Researcher: The target is a putative pre-16S rRNA nuclease from Actinoplanes, with this sequence: MSAWSRGRRLAVDVGKVRVGVAISDPDGILATPLVTVARDMGAAPDVVPRDIAELVRLVGEHEVVQIVVGLPVRLNGREGDAAIDIRAYAGRLEHAVGQVPIVLADERMSTVVATRRLAERGVRGKRQRAVVDQAAAVEILQSWLDAQRRQTR

The starting nanobody is: QVQLQESGGGLVQAGGSLRLSCTVSGRSLDGNSIGWFRQAAGKGREFVAAMSWQLGVTYHTDSVKGRFTISKDSAKNTMYLQMNSLKPEDTAVYYCAHIRGGAGGMTPSRVENWGQGTQVTVSS

Predicted complex (target, then binder):
């Protein structure tokens, strides 16, 4: 197995209109919330969308070495419309960030999906929705980091 | 370590088709890309096509767009290069290449592991 490289990991929870972002420490121990970015749904085809550009800026600013994108997969292994949209988003992000690896984190029966659904039932207002998005991104990243440490121990 | 095994090369008439295969072993390809470079006699290795493994994003050099198609079989850890409408200038040794990260901007200096190459010869 390849050795774990040091450096911050960044995770995104791609929603329909917003992207929640979390980041790790350089040792990959703890995930913390970073920001919520509004999706740019109006960019011309040859223009980098504003949300993608912001993610690229954050990747550079924090010297991110790996990006984790949450992917909701149904229990039967099939991908619904949300998963298709997220894969397309990840492809646009890959094109923009170049060499920084992007991995999809399978969310089947994950705590992330359950936590998000419960949190969304009571959430009102823009600020509260941003907190939910970031919390989901933290859960995605923390679960992924914990899994990576078990594999490299 | 990642190991690459190519197959599918050979002699074909101009206008014909070949399919190259690259089987990858040794570890997960998540976060990695697999691609093809080619080297004609007396020239350097040039990029042909690549795919980011998990995301499925593909890239092709301009001279092969519309003629070559890259695809994968995830269960077999195998990437395919379908080469249609072959021309004599496509004659080269084709190398499978493993790259960490995205498939865009692929150059020989980014390649972590090379296959041994397979000869493709297109006769006029």
């Amino acid at each position: 197995m390849s050795a774990w490289s040091r450096g911050r990991r960044l995770a995104v929870d791609v929603g329909k209109v917003r992207v929640g972002v979390a980041i790790s420490d350089p040792d990959g121990i703890l995930a913390t919330p970073l920001v919520t970015v509004a999706r740019d749904m109006g960019a011309a085809p040859d223009v980098v969308p504003r949300d993608i550009a912001e993610l690229v800026r954050l990747v550079g600013e924090h010297e991110v070495v790996q990006i984790v994108v949450g992917l909701p997969v149904r229990l039967n292994g099939r991908e619904g419309d949300a998963a298709i949209d997220i894969r397309a988003y990840a492809g646009r992000l890959e094109h923009a960030v170049g060499q920084v690896p992007i991995v999809l984190a399978d969310e089947r029966m994950s705590t992330v999906v359950a936590t998000r659904r419960l949190a969304e039932r009571g959430v009102r207002g823009k600020r509260q929705r941003a907190v939910v998005d970031q919390a989901a991104a933290v859960e995605i990243l923390q679960s992924w980091l914990d899994a990576q440490r078990r594999q490299t121990r | 370590q990642v190991q690459l095994q190519e197959s599918g090369g050979g002699l074909v008439q101009a206008g014909g088709s070949l399919r190259l295969s690259c089987t990858v072993s040794g570890r997960s390809l998540d976060g990695n890309s697999i691609g093809w470079f080619r080297q004609a006699a007396g020239k350097g290795r040039e990029f042909v096509a690549a795919m980011s493994w998990q995301l499925g994003v593909t890239y092709h050099t301009d001279s092969v767009k519309g003629r070559f198609t890259i695809s994968k079989d995830s269960a077999k850890n195998t990437m395919y290069l379908q080469m249609n409408s072959l021309k004599p200038e496509d004659t080269a040794v084709y190398y499978c290449a493993h790259i960490r990260g995205g498939a865009g901007g692929m150059t020989p200096s980014r390649v972590e592991n090379w296959g041994q190459g397979t000869q493709v010869t297109v006769s006029s």

Modeller: All structures and binding effects here are computed rather than measured.

Researcher: With each chain numbered sequentially, is binding gained or reduced with R100G?

Modeller: Greatly reduced, in the prediction. The binder's Arg100, in CDR3, rests against the target's Pro101. Glycine has no side chain to cover the proline ring and makes the loop more flexible, either of which could explain why this variant has no reliable placement on the target.

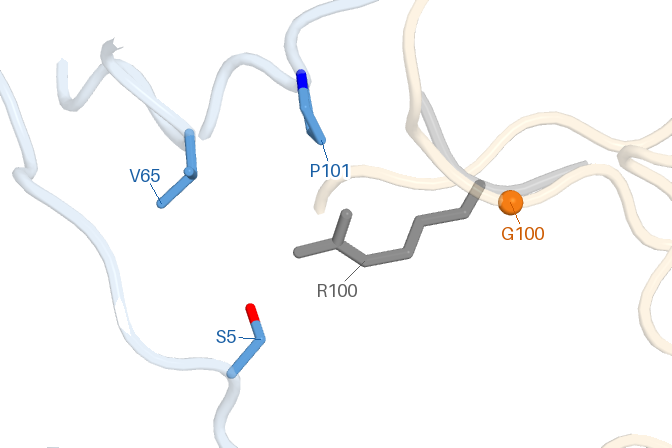
R100G near target Val65 and Pro101, with the old side chain gray, the new residue orange and target residues blue. Only one of the repeated predictions is pictured each time, with dashes for its possible hydrogen bonds; the text follows the consensus of the predictions, so the two can differ.

Researcher: What does S52H+R100K do to the binder's affinity for the target?

Modeller: It lowers predicted affinity sharply. The binder's Ser52, in CDR2, hydrogen-bonds to target Glu94, and a histidine ring may be too bulky there. Lysine keeps Arg100's charge but lacks its flat guanidinium group. No dependable complex emerges, and either mutation could be responsible.

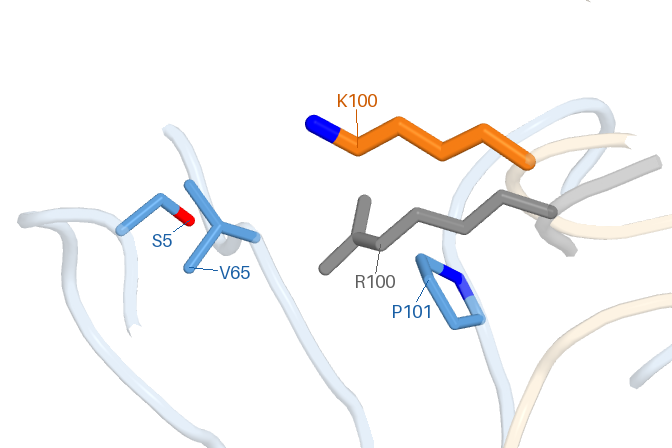
R100K beside target Ser5, Val65 and Pro101.

Researcher: What's the verdict on G31F+Q54M?

Modeller: Unfavourable, with weaker predicted binding. The binder's Gly31, in CDR1, skims target Pro101, Ile102 and Val103, where phenylalanine may not fit. Its Gln54, in CDR2, lies against target Leu104 and hydrogen-bonds to that residue's backbone, while its own backbone bonds to target Arg87. Methionine lacks glutamine's hydrogen-bonding amide, but the variant's placement is too uncertain to show what is lost.

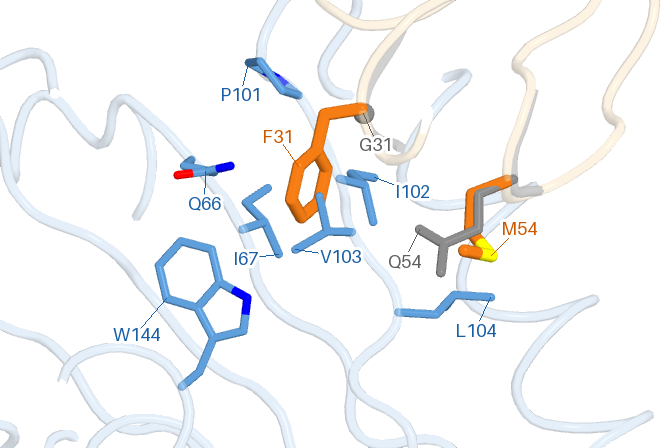
G31F+Q54M laid onto the earlier design's pose, near target Pro101 through Leu104.

Researcher: Does L55F+R100K gain binding or reduce it?

Modeller: It is predicted to reduce it heavily. The binder's Leu55, in CDR2, nestles between Ala90 and Glu94 on a target helix and Ile102 and Leu104 on a target strand. A rigid ring may suit that space less than branched leucine does. No clear binding mode remains, though, and R100K could also be to blame.

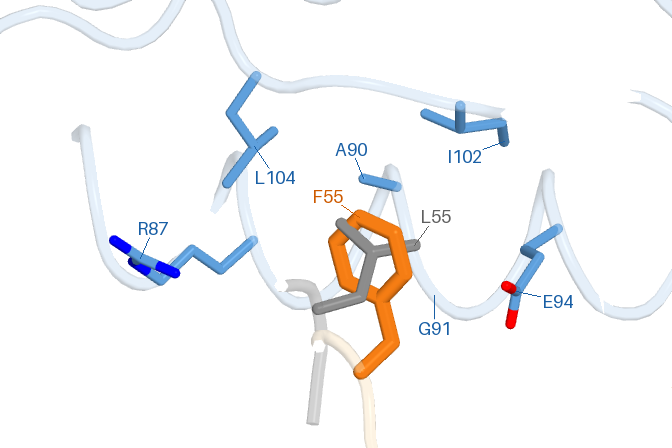
L55F among target Ala90, Glu94, Ile102 and Leu104.

Researcher: What does I34V+G56E do to affinity?

Modeller: It raises predicted affinity, and this variant becomes the running best. Binder positions 34, in CDR1, and 56, in CDR2, make no lasting contact with the target before or after. Elsewhere in CDR2, Tyr59 gains a hydrogen bond to target Glu94. The smaller valine or the loss of a flexible glycine may adjust the loops, but any such effect is indirect and can't be assigned to either mutation.

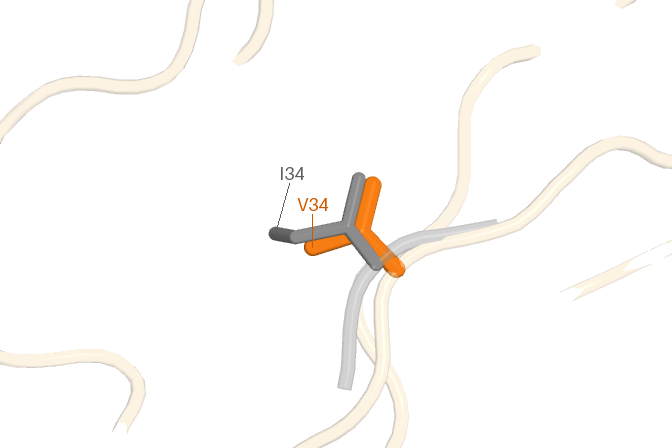
I34V, with no target residue close enough to be drawn.

Researcher: With those carried forward, what's the verdict on G31N+R100H?

Modeller: Unfavourable, with much weaker binding expected. In the running best, the binder's Arg100 hydrogen-bonds to the backbone of target Val65 as well as leaning on Pro101. Histidine is shorter and mostly uncharged, so it probably can't do both, while asparagine may crowd the close approach at binder position 31. The variant doesn't settle convincingly on the target.

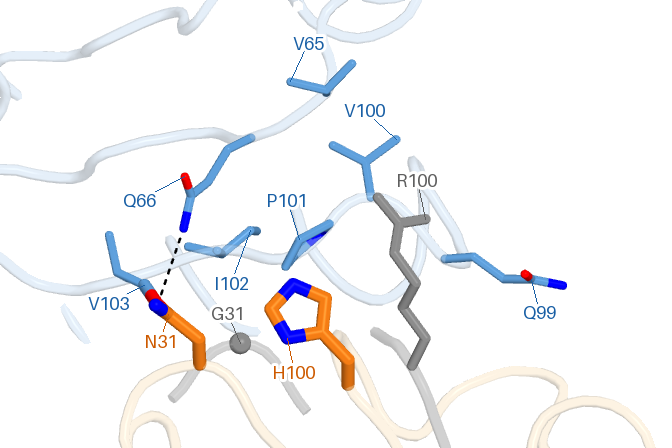
G31N+R100H near target Val65, Pro101, Ile102 and Val103.

Researcher: Is binding gained or reduced with I99A+G105N?

Modeller: Gained, by the prediction, so both mutations join the running best. Neither of these CDR3 positions holds a steady contact with the target, in either form. The binder's Tyr59 switches its hydrogen bond from target Glu94 to His95. Trimming isoleucine and replacing glycine might reshape CDR3, but the contacts don't really explain the gain.

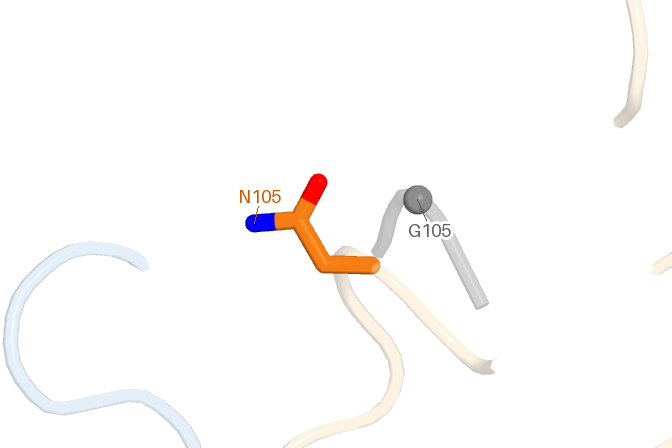
G105N, with no target residue near enough to show.

Researcher: How does G31M+V57R affect affinity on that background?

Modeller: Computed affinity falls steeply. The binder's Gly31 still grazes target Pro101 through Val103, and its Val57, in CDR2, just brushes target Gly91 and Glu94. Arginine could in principle pair with that glutamate, yet no trustworthy complex forms. Either long side chain may need more room than is available.

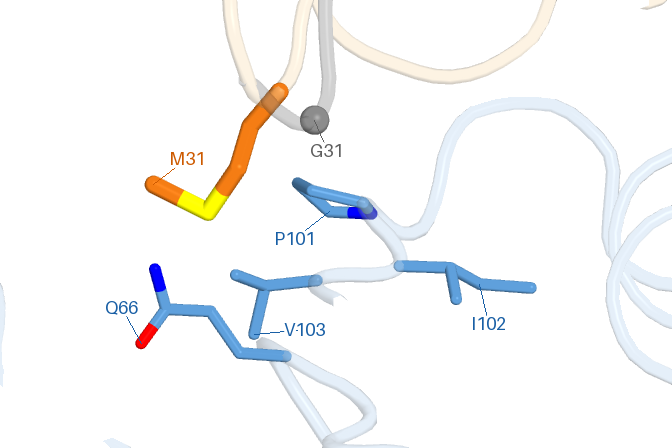
G31M beside target Gln66, Pro101, Ile102 and Val103.

Researcher: What's the verdict on G31F+R110L?

Modeller: Unfavourable: modelled binding is far weaker. The binder's Arg110, in CDR3, lies against target Gln99, and leucine offers that polar residue a shorter, wholly nonpolar partner. Phenylalanine again puts a ring where glycine had only a hydrogen. The variant's position is unresolved, and either change may contribute.

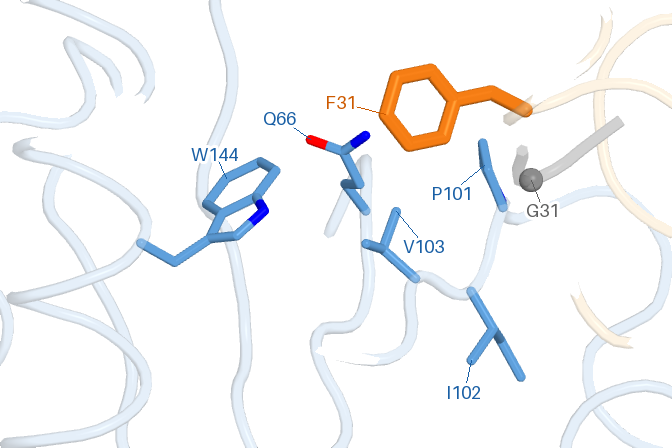
G31F near target Pro101, Ile102, Val103 and Trp144.

Researcher: Is binding gained or reduced with Q54T?

Modeller: Gained, as modelled, and this is the new running best. The binder's Gln54 both touched target Leu104 and hydrogen-bonded to its backbone. Thr54 gives up the bond but keeps the packing, and the binder's Asp30, in CDR1, now settles against target Val103. The shorter, branched side chain may let the loops sit closer to the target strand, and that hydrogen bond appears dispensable.

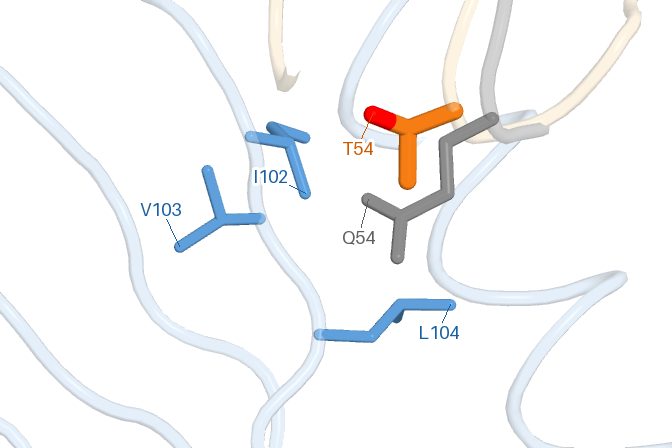
Q54T alongside target Ile102, Val103 and Leu104.

Researcher: With Thr54 kept, what does A99K do to affinity?

Modeller: It lowers expected affinity a great deal. The binder's Ala99 had no stable contact, whereas Lys99 reaches target Gln99. Meanwhile the binder's Tyr59 loses its packing against target His95. Accommodating lysine may shift the binder, trading a valuable contact on the helix for a less useful one on the loop.

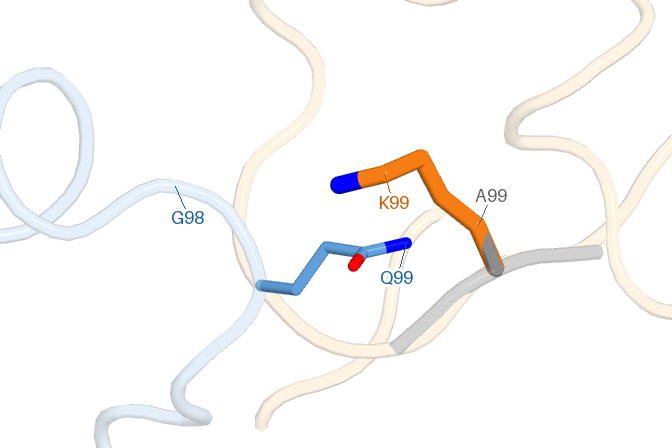
A99K beside target Gly98 and Gln99.

Researcher: What's the verdict on L55F+G101R?

Modeller: Unfavourable, with a large predicted loss of binding. The binder's Leu55 fits against target Ala90, Glu94 and Leu104, while its Gly101, in CDR3, passes lightly along the target loop from Gly98 to Pro101. Both mutations add bulk where the surfaces already meet. Crowding is plausible at either, but without a reliable placement the new contacts are unknown.

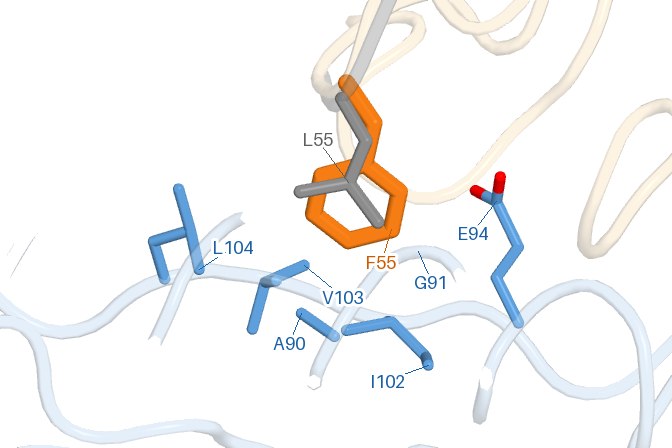
L55F laid onto the earlier design's pose, among target Ala90, Glu94, Ile102 and Leu104.

Researcher: Does binding improve or decline with S52T?

Modeller: It is predicted to decline severely. Threonine retains the hydroxyl that lets the binder's Ser52 hydrogen-bond to target Glu94, yet the complex is no longer well defined. The only addition is a methyl group, which suggests that space is tight or that branching turns the hydroxyl away from its partner.

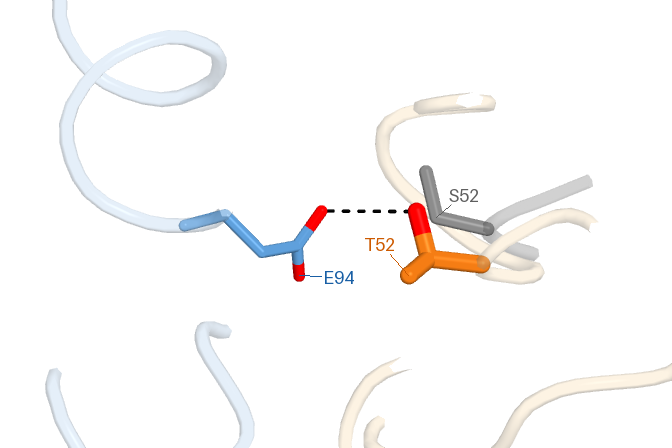
S52T next to target Glu94.

Researcher: What does S52D do to affinity?

Modeller: It lowers computed affinity drastically. Aspartate replaces the binder's hydrogen-bond donor with a negative charge facing target Glu94, which is also negative. Repulsion may help explain why no convincing complex remains. Together with the threonine result, this points to a need for serine's small size as well as its hydroxyl.

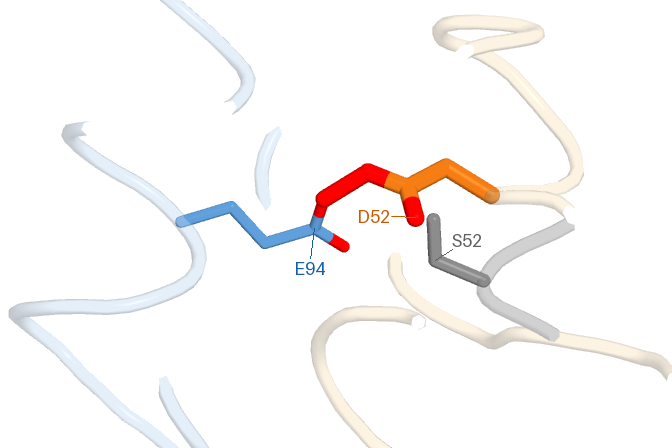
S52D next to target Glu94.

Researcher: What's the verdict on G31S+R110L?

Modeller: Unfavourable, with far weaker binding predicted. Serine is only a small addition where the binder's Gly31 approaches target Pro101 through Val103, but the variant still can't be placed with confidence. It also loses the arginine that met target Gln99, so this doesn't establish that serine alone is too large.

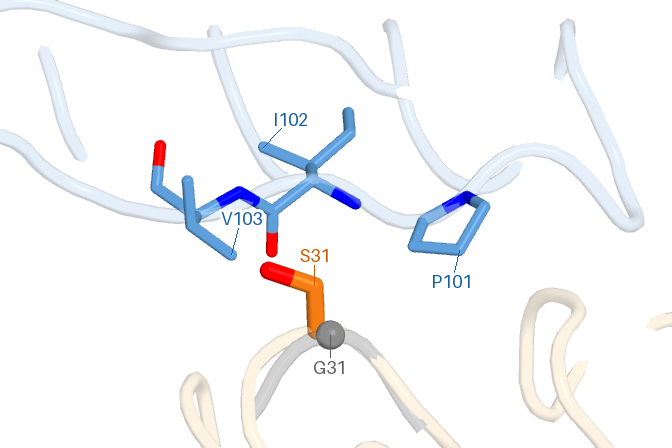
G31S laid onto the earlier design's pose, beside target Pro101, Ile102 and Val103.

Researcher: Is binding gained or reduced with Y59K+R100W?

Modeller: Much reduced, according to the prediction. The binder's Tyr59 both presses against and hydrogen-bonds to target His95, a role that flexible lysine is unlikely to fill. The binder's Arg100 now only grazes target Gly98 and Gln99, but tryptophan removes its charge and adds a broad ring. The variant has no dependable pose to tell these effects apart.

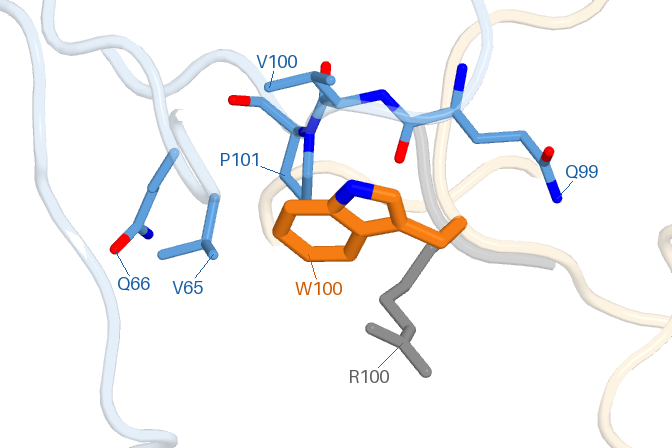
R100W laid onto the earlier design's pose, near target Val65, Gln99 and Pro101.

Researcher: What does G31M+T54L do to affinity?

Modeller: It lowers modelled affinity by a wide margin, and the binder sits differently on the target. Its Gly31 skimmed target Pro101 through Val103, whereas Met31 lies against target Pro33 and Ala135. Its Thr54 met target Leu104, whereas Leu54 only brushes target Val131 and Ala135. The larger side chains may not fit along the original strand, and their new hydrophobic contacts don't appear to compensate.

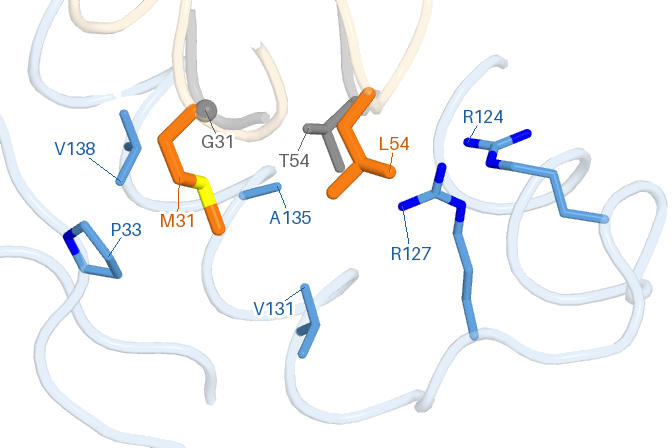
G31M+T54L with the old binder laid onto the new pose, near target Pro33, Val131 and Ala135.

Researcher: Which design is best overall?

Modeller: The one carrying I34V+Q54T+G56E+I99A+G105N, which is predicted to bind far better than the starting nanobody, with a confidently modelled interface. Its sequence is: QVQLQESGGGLVQAGGSLRLSCTVSGRSLDGNSVGWFRQAAGKGREFVAAMSWTLEVTYHTDSVKGRFTISKDSAKNTMYLQMNSLKPEDTAVYYCAHARGGAGNMTPSRVENWGQGTQVTVSS

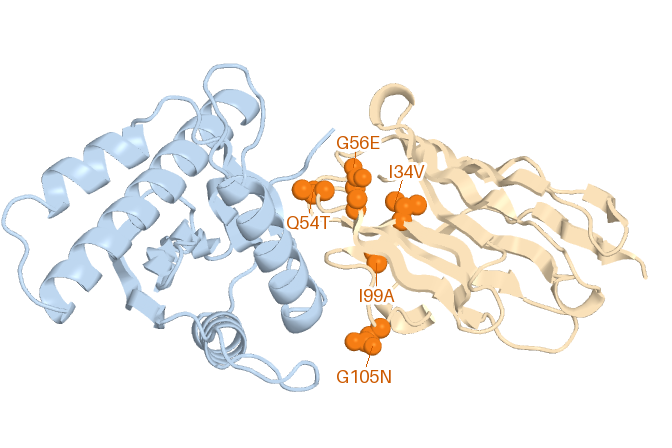
The whole final complex, with the target pale blue, the binder pale orange and side chains that differ from the start as orange spheres.

Researcher: What does this target want from a binder?

Modeller: The predictions favor a compact CDR2 spanning the target's helix and neighbouring strand. That means serine at binder position 52 to hydrogen-bond with target Glu94, a short threonine at 54 against target Leu104, and leucine at 55 among target Ala90, Glu94 and Leu104. Tyrosine at 59 offers both a ring and a hydroxyl to target His95.

Around that core, the binder's Asp30 meets target Val103, its Gly102 bonds backbone to backbone with target Gly98, and its Arg110 lies against target Gln99. The predictions also favor keeping the pairs I34V+G56E and I99A+G105N, although neither makes steady contact itself.

The clearest things to avoid in the binder are threonine or aspartate at 52, lysine at 99 and glycine at 100, since each alone greatly weakens predicted binding. Arginine remains the safest choice at 100. Every variant replacing the binder's Gly31, Leu55 or Arg110 also fares worse, though always with a second mutation present. With that caution, the predictions favor keeping those residues and avoiding extra bulk where the loops already lie close to the target.